User: How can a binder cover exposed hydrophobic strands while also suiting the charged residues around them? That is the problem at this site on a Paenibacillus sequence annotated as acetyl-CoA acetyltransferase.

Target: MAGMEKPAPVIYEAEAQHTAMVMEVRDRIMNMCGGHMHKYVCVQTIDGHVFEGKLMHIDHCILYLQCTMRDPRAFMNPYNAVLPLVLYELLVITLL

Starting 90-residue minibinder: MLRYIRRAIFKLIYRFMIGEISFKEALERMKPYLKYLQKLGDPELYELLKKVEELAKQIDKYEDSDPEKFYEAVTEFIFAISEVFDILEQ

Model: The binder lays its first and fourth helices across the strands, with polar side chains at the edges. All structures and binding effects here are computed, not measured. Each mutant is made from and compared with the incumbent, the best design so far.

User: In binder helix 4, Tyr71 hydrogen-bonds to target Asp71 and touches Met69, Tyr79 and Ala81, while Ile78 rests on target Tyr64, Val82 and Pro84. If I introduce Y71F+I78F, does binding go down?

Model: Yes, predicted binding drops sharply, and the binder can no longer be placed reliably. Losing the hydroxyl or adding bulk at 78 could be responsible, but the pair does not separate them.

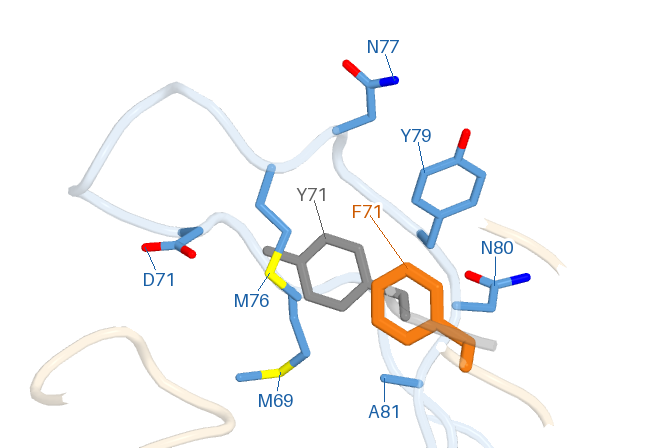
Y71F near target Met69, Asp71 and Tyr79, with the old side chain gray, the new one orange and target residues blue. Dashes in these pictures mark polar contacts in a single prediction; the text goes by what most predictions agree on, which may be fewer bonds.

User: Binder Ala8, in helix 1, makes no lasting contact. With A8S, does the binder become less sticky?

Model: No, it is predicted to be about equally sticky. Serine finds no partner either, so alanine stays.

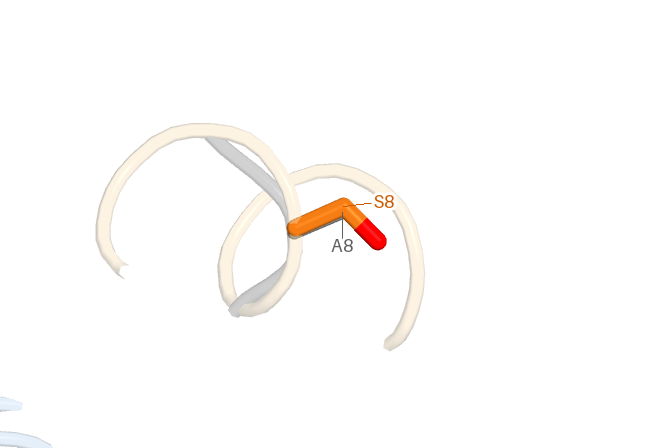
A8S, with no target residue close enough to draw.

User: Binder Phe79, in helix 4, lies against target Tyr64 and Val82. F79W: good idea or bad idea?

Model: Good idea: predicted affinity rises, and this becomes the incumbent. Tryptophan keeps both partners and reaches target Met56 and His57, so its larger ring probably covers surface that phenylalanine leaves open. Some contacts elsewhere also shift.

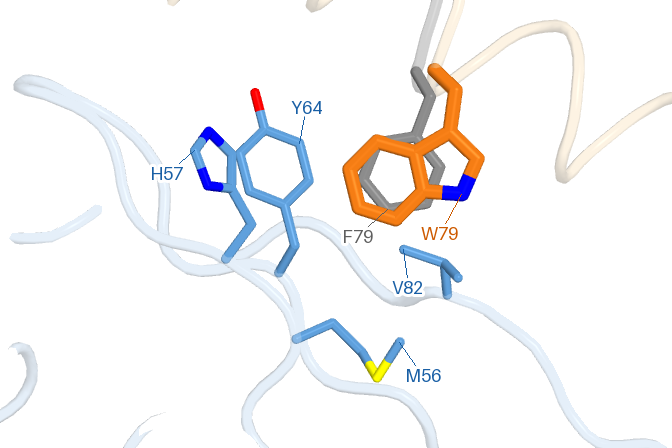
F79W among target Met56, His57, Tyr64 and Val82.

User: In binder helix 1, Arg3 touches target His60 and Cys61, and Arg7 touches target Cys61, Val86 and Tyr88. Both sit near target Arg26. Does R3E+R7V make a better or a worse binder?

Model: A better one, by prediction, and both substitutions carry forward. Binder Glu3 forms a salt bridge with target Arg26 and a hydrogen bond to His60, while binder Val7 still meets target Cys61 and Val86. Turning charge repulsion into attraction is the likely benefit, though neither substitution is tested alone.

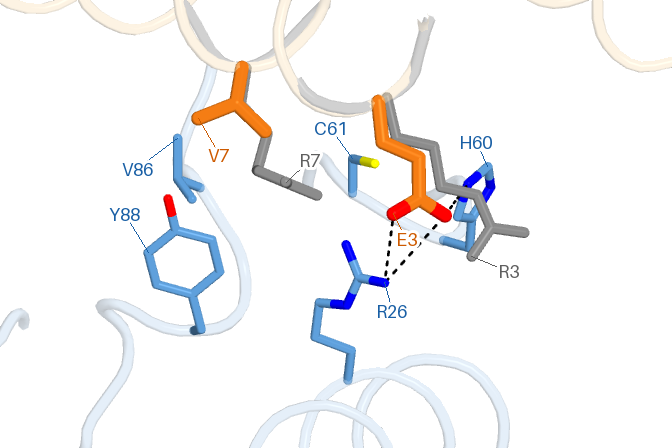
R3E+R7V beside target Arg26, His60, Cys61, Val86 and Tyr88.

User: Binder Val7 now touches target Cys61 and Val86, and Ile78 still covers target Tyr64, Val82 and Pro84. How would V7Y+I78L change engagement?

Model: It greatly weakens modelled engagement. Tyrosine hydrogen-bonds to target Glu89 but leaves Cys61, and nearby helix 1 packing is lost. Leucine keeps isoleucine's partners. The ring may unsettle helix 1, although leucine's different shape could also matter.

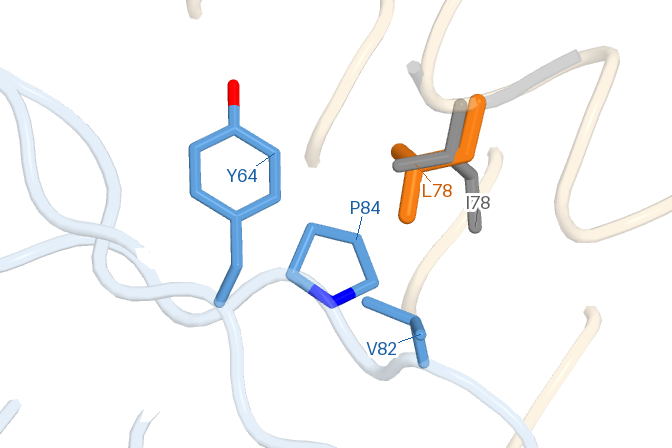
I78L against target Tyr64, Val82 and Pro84.

User: Binder Lys11, in helix 1, touches target Val86 and forms a salt bridge with target Glu89. The binder's own Glu89, in helix 4, hydrogen-bonds to target His60. If I introduce K11W+E89Y, does binding go down?

Model: Yes, it is predicted to fall steeply. Tryptophan touches target Glu89 but cannot pair with its charge, and the new tyrosine has no stable partner. Losing those polar interactions plausibly contributes.

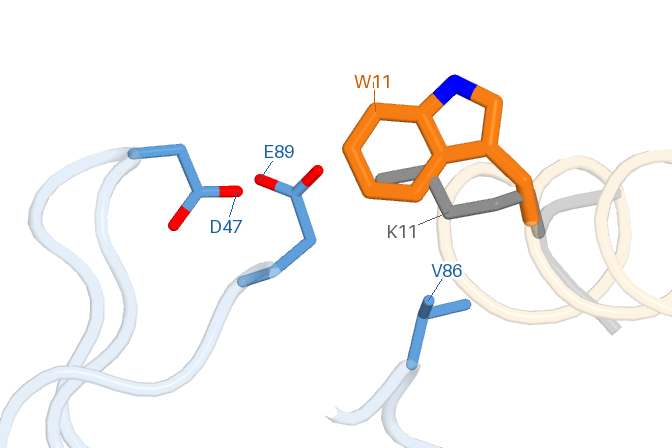
K11W near target Asp47, Val86 and Glu89.

User: Binder Tyr14, in helix 1, hydrogen-bonds to target Asp47 and nestles against Phe51, Leu83 and Leu85. With Y14R+E89L, which again replaces the partner of target His60, is the binder less sticky?

Model: Yes, far less sticky in the prediction. Arginine forms salt bridges with target Asp47 and Glu89 and a hydrogen bond to His49, but abandons both leucines. Binder Leu89 makes no lasting contact. The new charge pairs apparently cannot repay the lost packing.

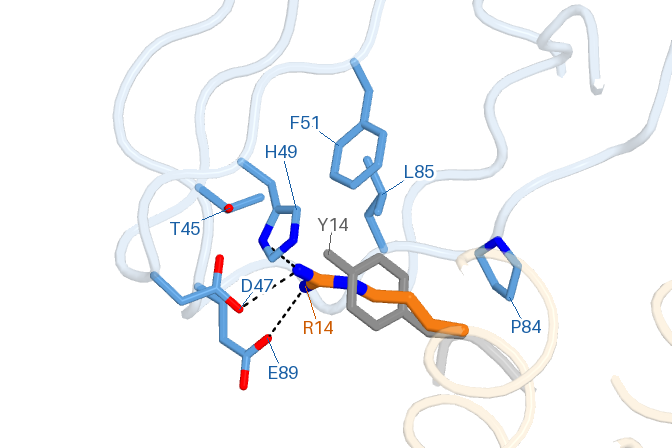
Y14R among target Asp47, His49, Phe51, Leu85 and Glu89.

User: Binder Lys31, in helix 2, has no regular target partner. K31E: good idea or bad idea?

Model: Neither, really. Predicted binding holds steady, probably because glutamate also sits outside the interface. Lysine stays.

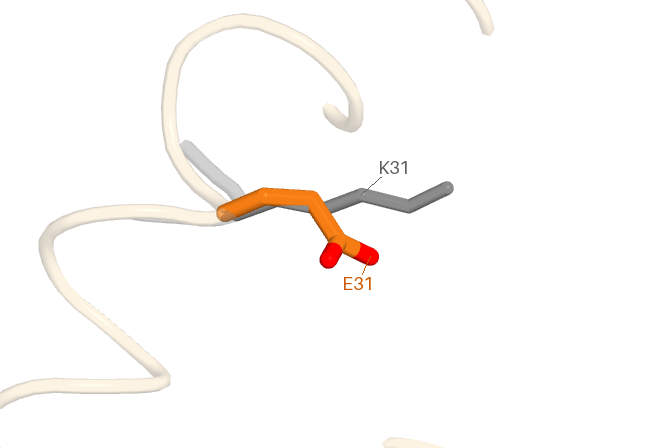
K31E, with no target residue near enough to show.

User: Binder Glu63, in helix 3, forms a salt bridge with target Arg73. Does E63D make a better or a worse binder?

Model: Neither; it is predicted to be comparable and is not kept. Aspartate preserves the bridge, which may be all that matters here, and an added backbone hydrogen bond brings no evident gain.

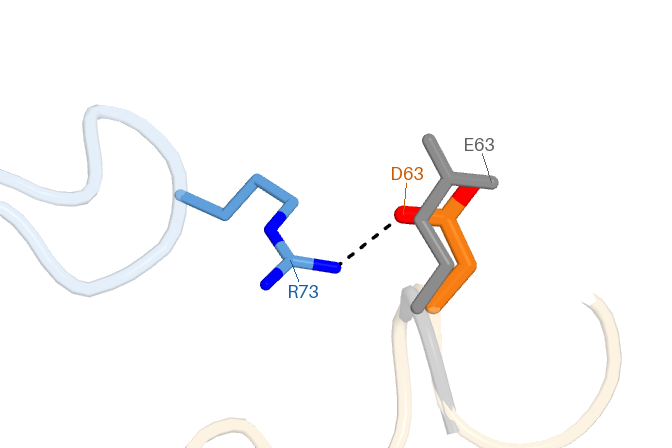
E63D beside target Arg73.

User: Binder Phe10, in helix 1, sits on target Ile62, Tyr64 and Pro84, and binder Glu89 still meets target His60. How would F10M+E89Y change engagement?

Model: Computed engagement is essentially unchanged, so the incumbent stands. Flexible, nonpolar methionine covers the same patch, while tyrosine gives up target His60. That loss seems tolerable, which points to K11W as the likelier cause of the K11W+E89Y drop.

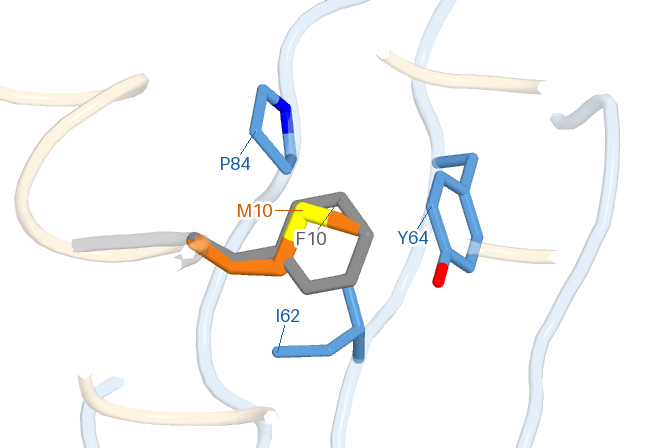
F10M against target Ile62, Tyr64 and Pro84.

User: Binder Pro67, in helix 4, leans on target Tyr79. If I introduce P67A, does binding go down?

Model: No, it is expected to hold steady. Alanine touches the same tyrosine, suggesting that the proline ring is dispensable, but the incumbent remains.

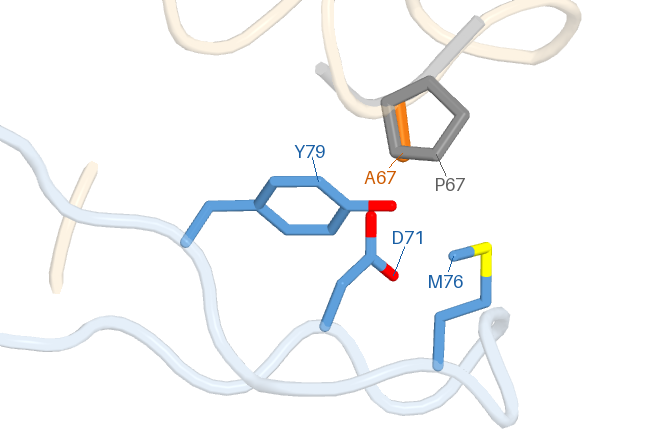
P67A near target Asp71, Met76 and Tyr79.

User: Binder Asp64, in a loop, pairs with target Arg73, while Phe10 covers target Ile62, Tyr64 and Pro84. With F10P+D64S, does the binder become less sticky?

Model: No, predicted stickiness is about equal, and neither substitution is kept. Proline retains target Ile62 and Pro84 but loses Tyr64, and serine loses the salt bridge. Since proline also tends to disrupt helices, the contacts do not readily explain this tolerance.

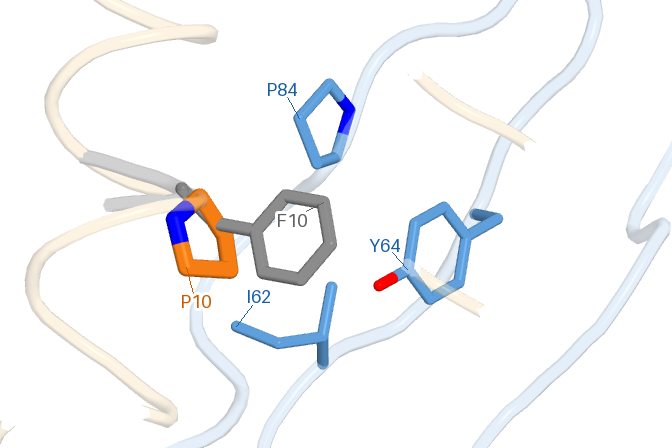
F10P beside target Ile62, Tyr64 and Pro84.

User: Binder Tyr14 bonds to target Asp47 amid Phe51, Leu83 and Leu85, and binder Glu63 pairs with target Arg73. Y14F+E63Y: good idea or bad idea?

Model: Neither. Modelled binding is similar, and the incumbent stays. Phenylalanine loses the hydrogen bond but keeps the packing and adds target His49. The new tyrosine replaces the salt bridge with a backbone hydrogen bond. Together with the arginine mutant, this suggests that the ring at 14 matters more than its hydroxyl.

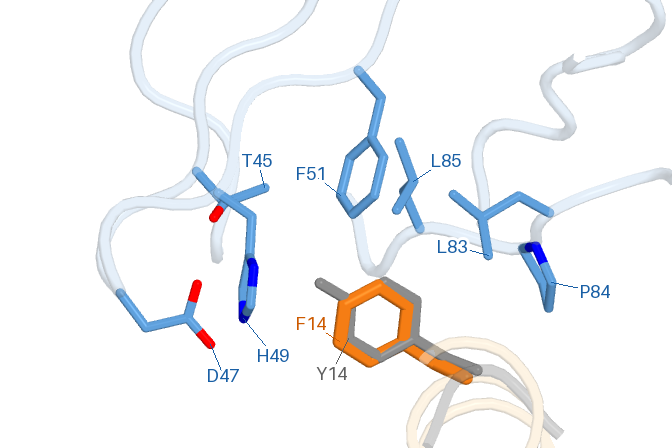
Y14F among target Asp47, His49, Phe51, Leu83 and Leu85.

User: Binder Asp86, in helix 4, lies near the similarly charged target Asp59. Does D86E give a better or a worse binder?

Model: Neither; predicted affinity stays comparable, and aspartate remains. Glutamate reaches target His57 with a hydrogen bond, which may gain little over bonding to water.

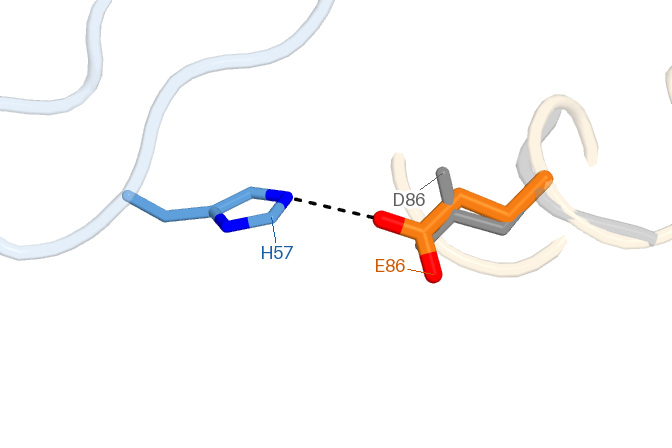
D86E beside target His57.

User: Binder Phe70, in helix 4, only grazes target Asp71. How would F70I change engagement?

Model: It leaves predicted engagement about the same and is not adopted. Isoleucine makes no persistent contact, but there is probably little to lose.

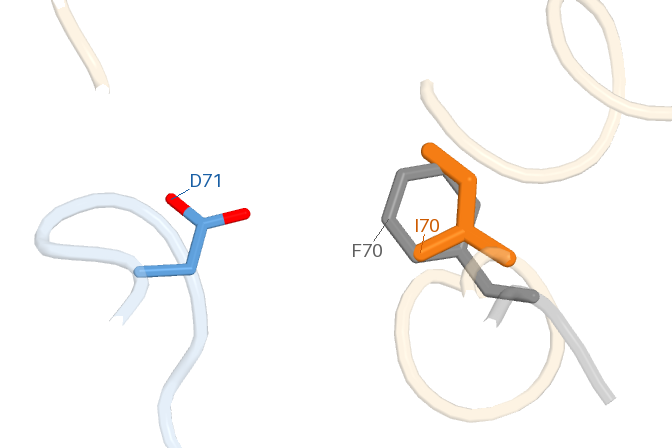
F70I near target Asp71.

User: Binder Arg6, in helix 1, forms a salt bridge with target Asp59 and touches Cys61 and Ile62. Binder Ile78 rests on target Tyr64, Val82 and Pro84. If I introduce R6K+I78V, does binding go down?

Model: No, predicted binding goes up, making this the incumbent. Lysine keeps target Asp59 and Cys61, and valine keeps target Tyr64 and Pro84. Elsewhere, binder Met17 gains target Ala81, binder Pro67 gains target Arg73, and binder Thr75 hydrogen-bonds to the backbone of target Val82. Smaller side chains may let the helices settle better, though the credit belongs to the pair.

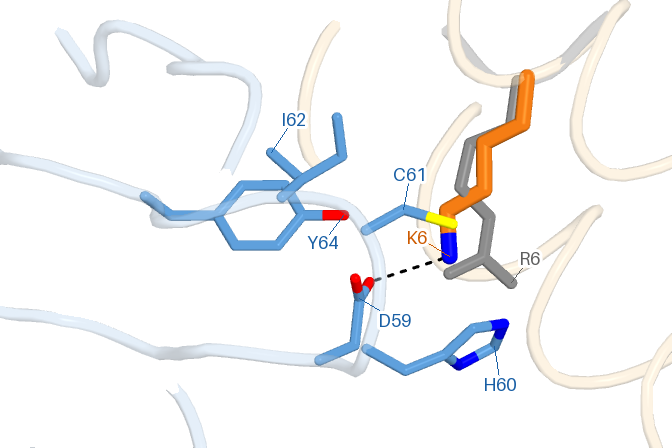
R6K near target Asp59, Cys61 and Ile62.

User: Which design is best overall?

Model: The one carrying R3E+R6K+R7V+I78V+F79W. It is predicted to bind far better than the start, with a confidently modelled interface.

Its sequence: MLEYIKVAIFKLIYRFMIGEISFKEALERMKPYLKYLQKLGDPELYELLKKVEELAKQIDKYEDSDPEKFYEAVTEFVWAISEVFDILEQ

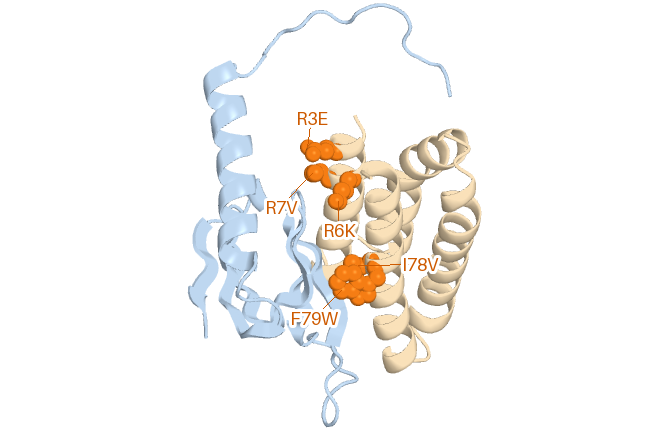
The final complex, with the target pale blue, the binder pale orange and the substituted side chains as orange spheres.

User: What does this target want from a binder?

Model: The predictions favor nonpolar cover for its strands: an aromatic ring at binder position 14 against target Phe51, Leu83 and Leu85, tryptophan at 79 reaching target Met56 and His57, and compact valines at 7 and 78. Binder position 10 also covers the strands but tolerates several nonpolar shapes. Binder Met17, Tyr71 and Thr75 hold the region around target Ala81 and Val82, though their individual worth is untested.

Around that core, they favor complementary charges: binder Glu3 facing target Arg26, binder Lys6 facing target Asp59, and binder Lys11 facing target Glu89.

They disfavor positive charge near target Arg26, and mutants that put tyrosine at binder position 7, tryptophan at 11, arginine at 14, phenylalanine at 71, or leucine or phenylalanine at 78. Each of those warnings comes from paired substitutions, so the blame on any one residue remains an inference.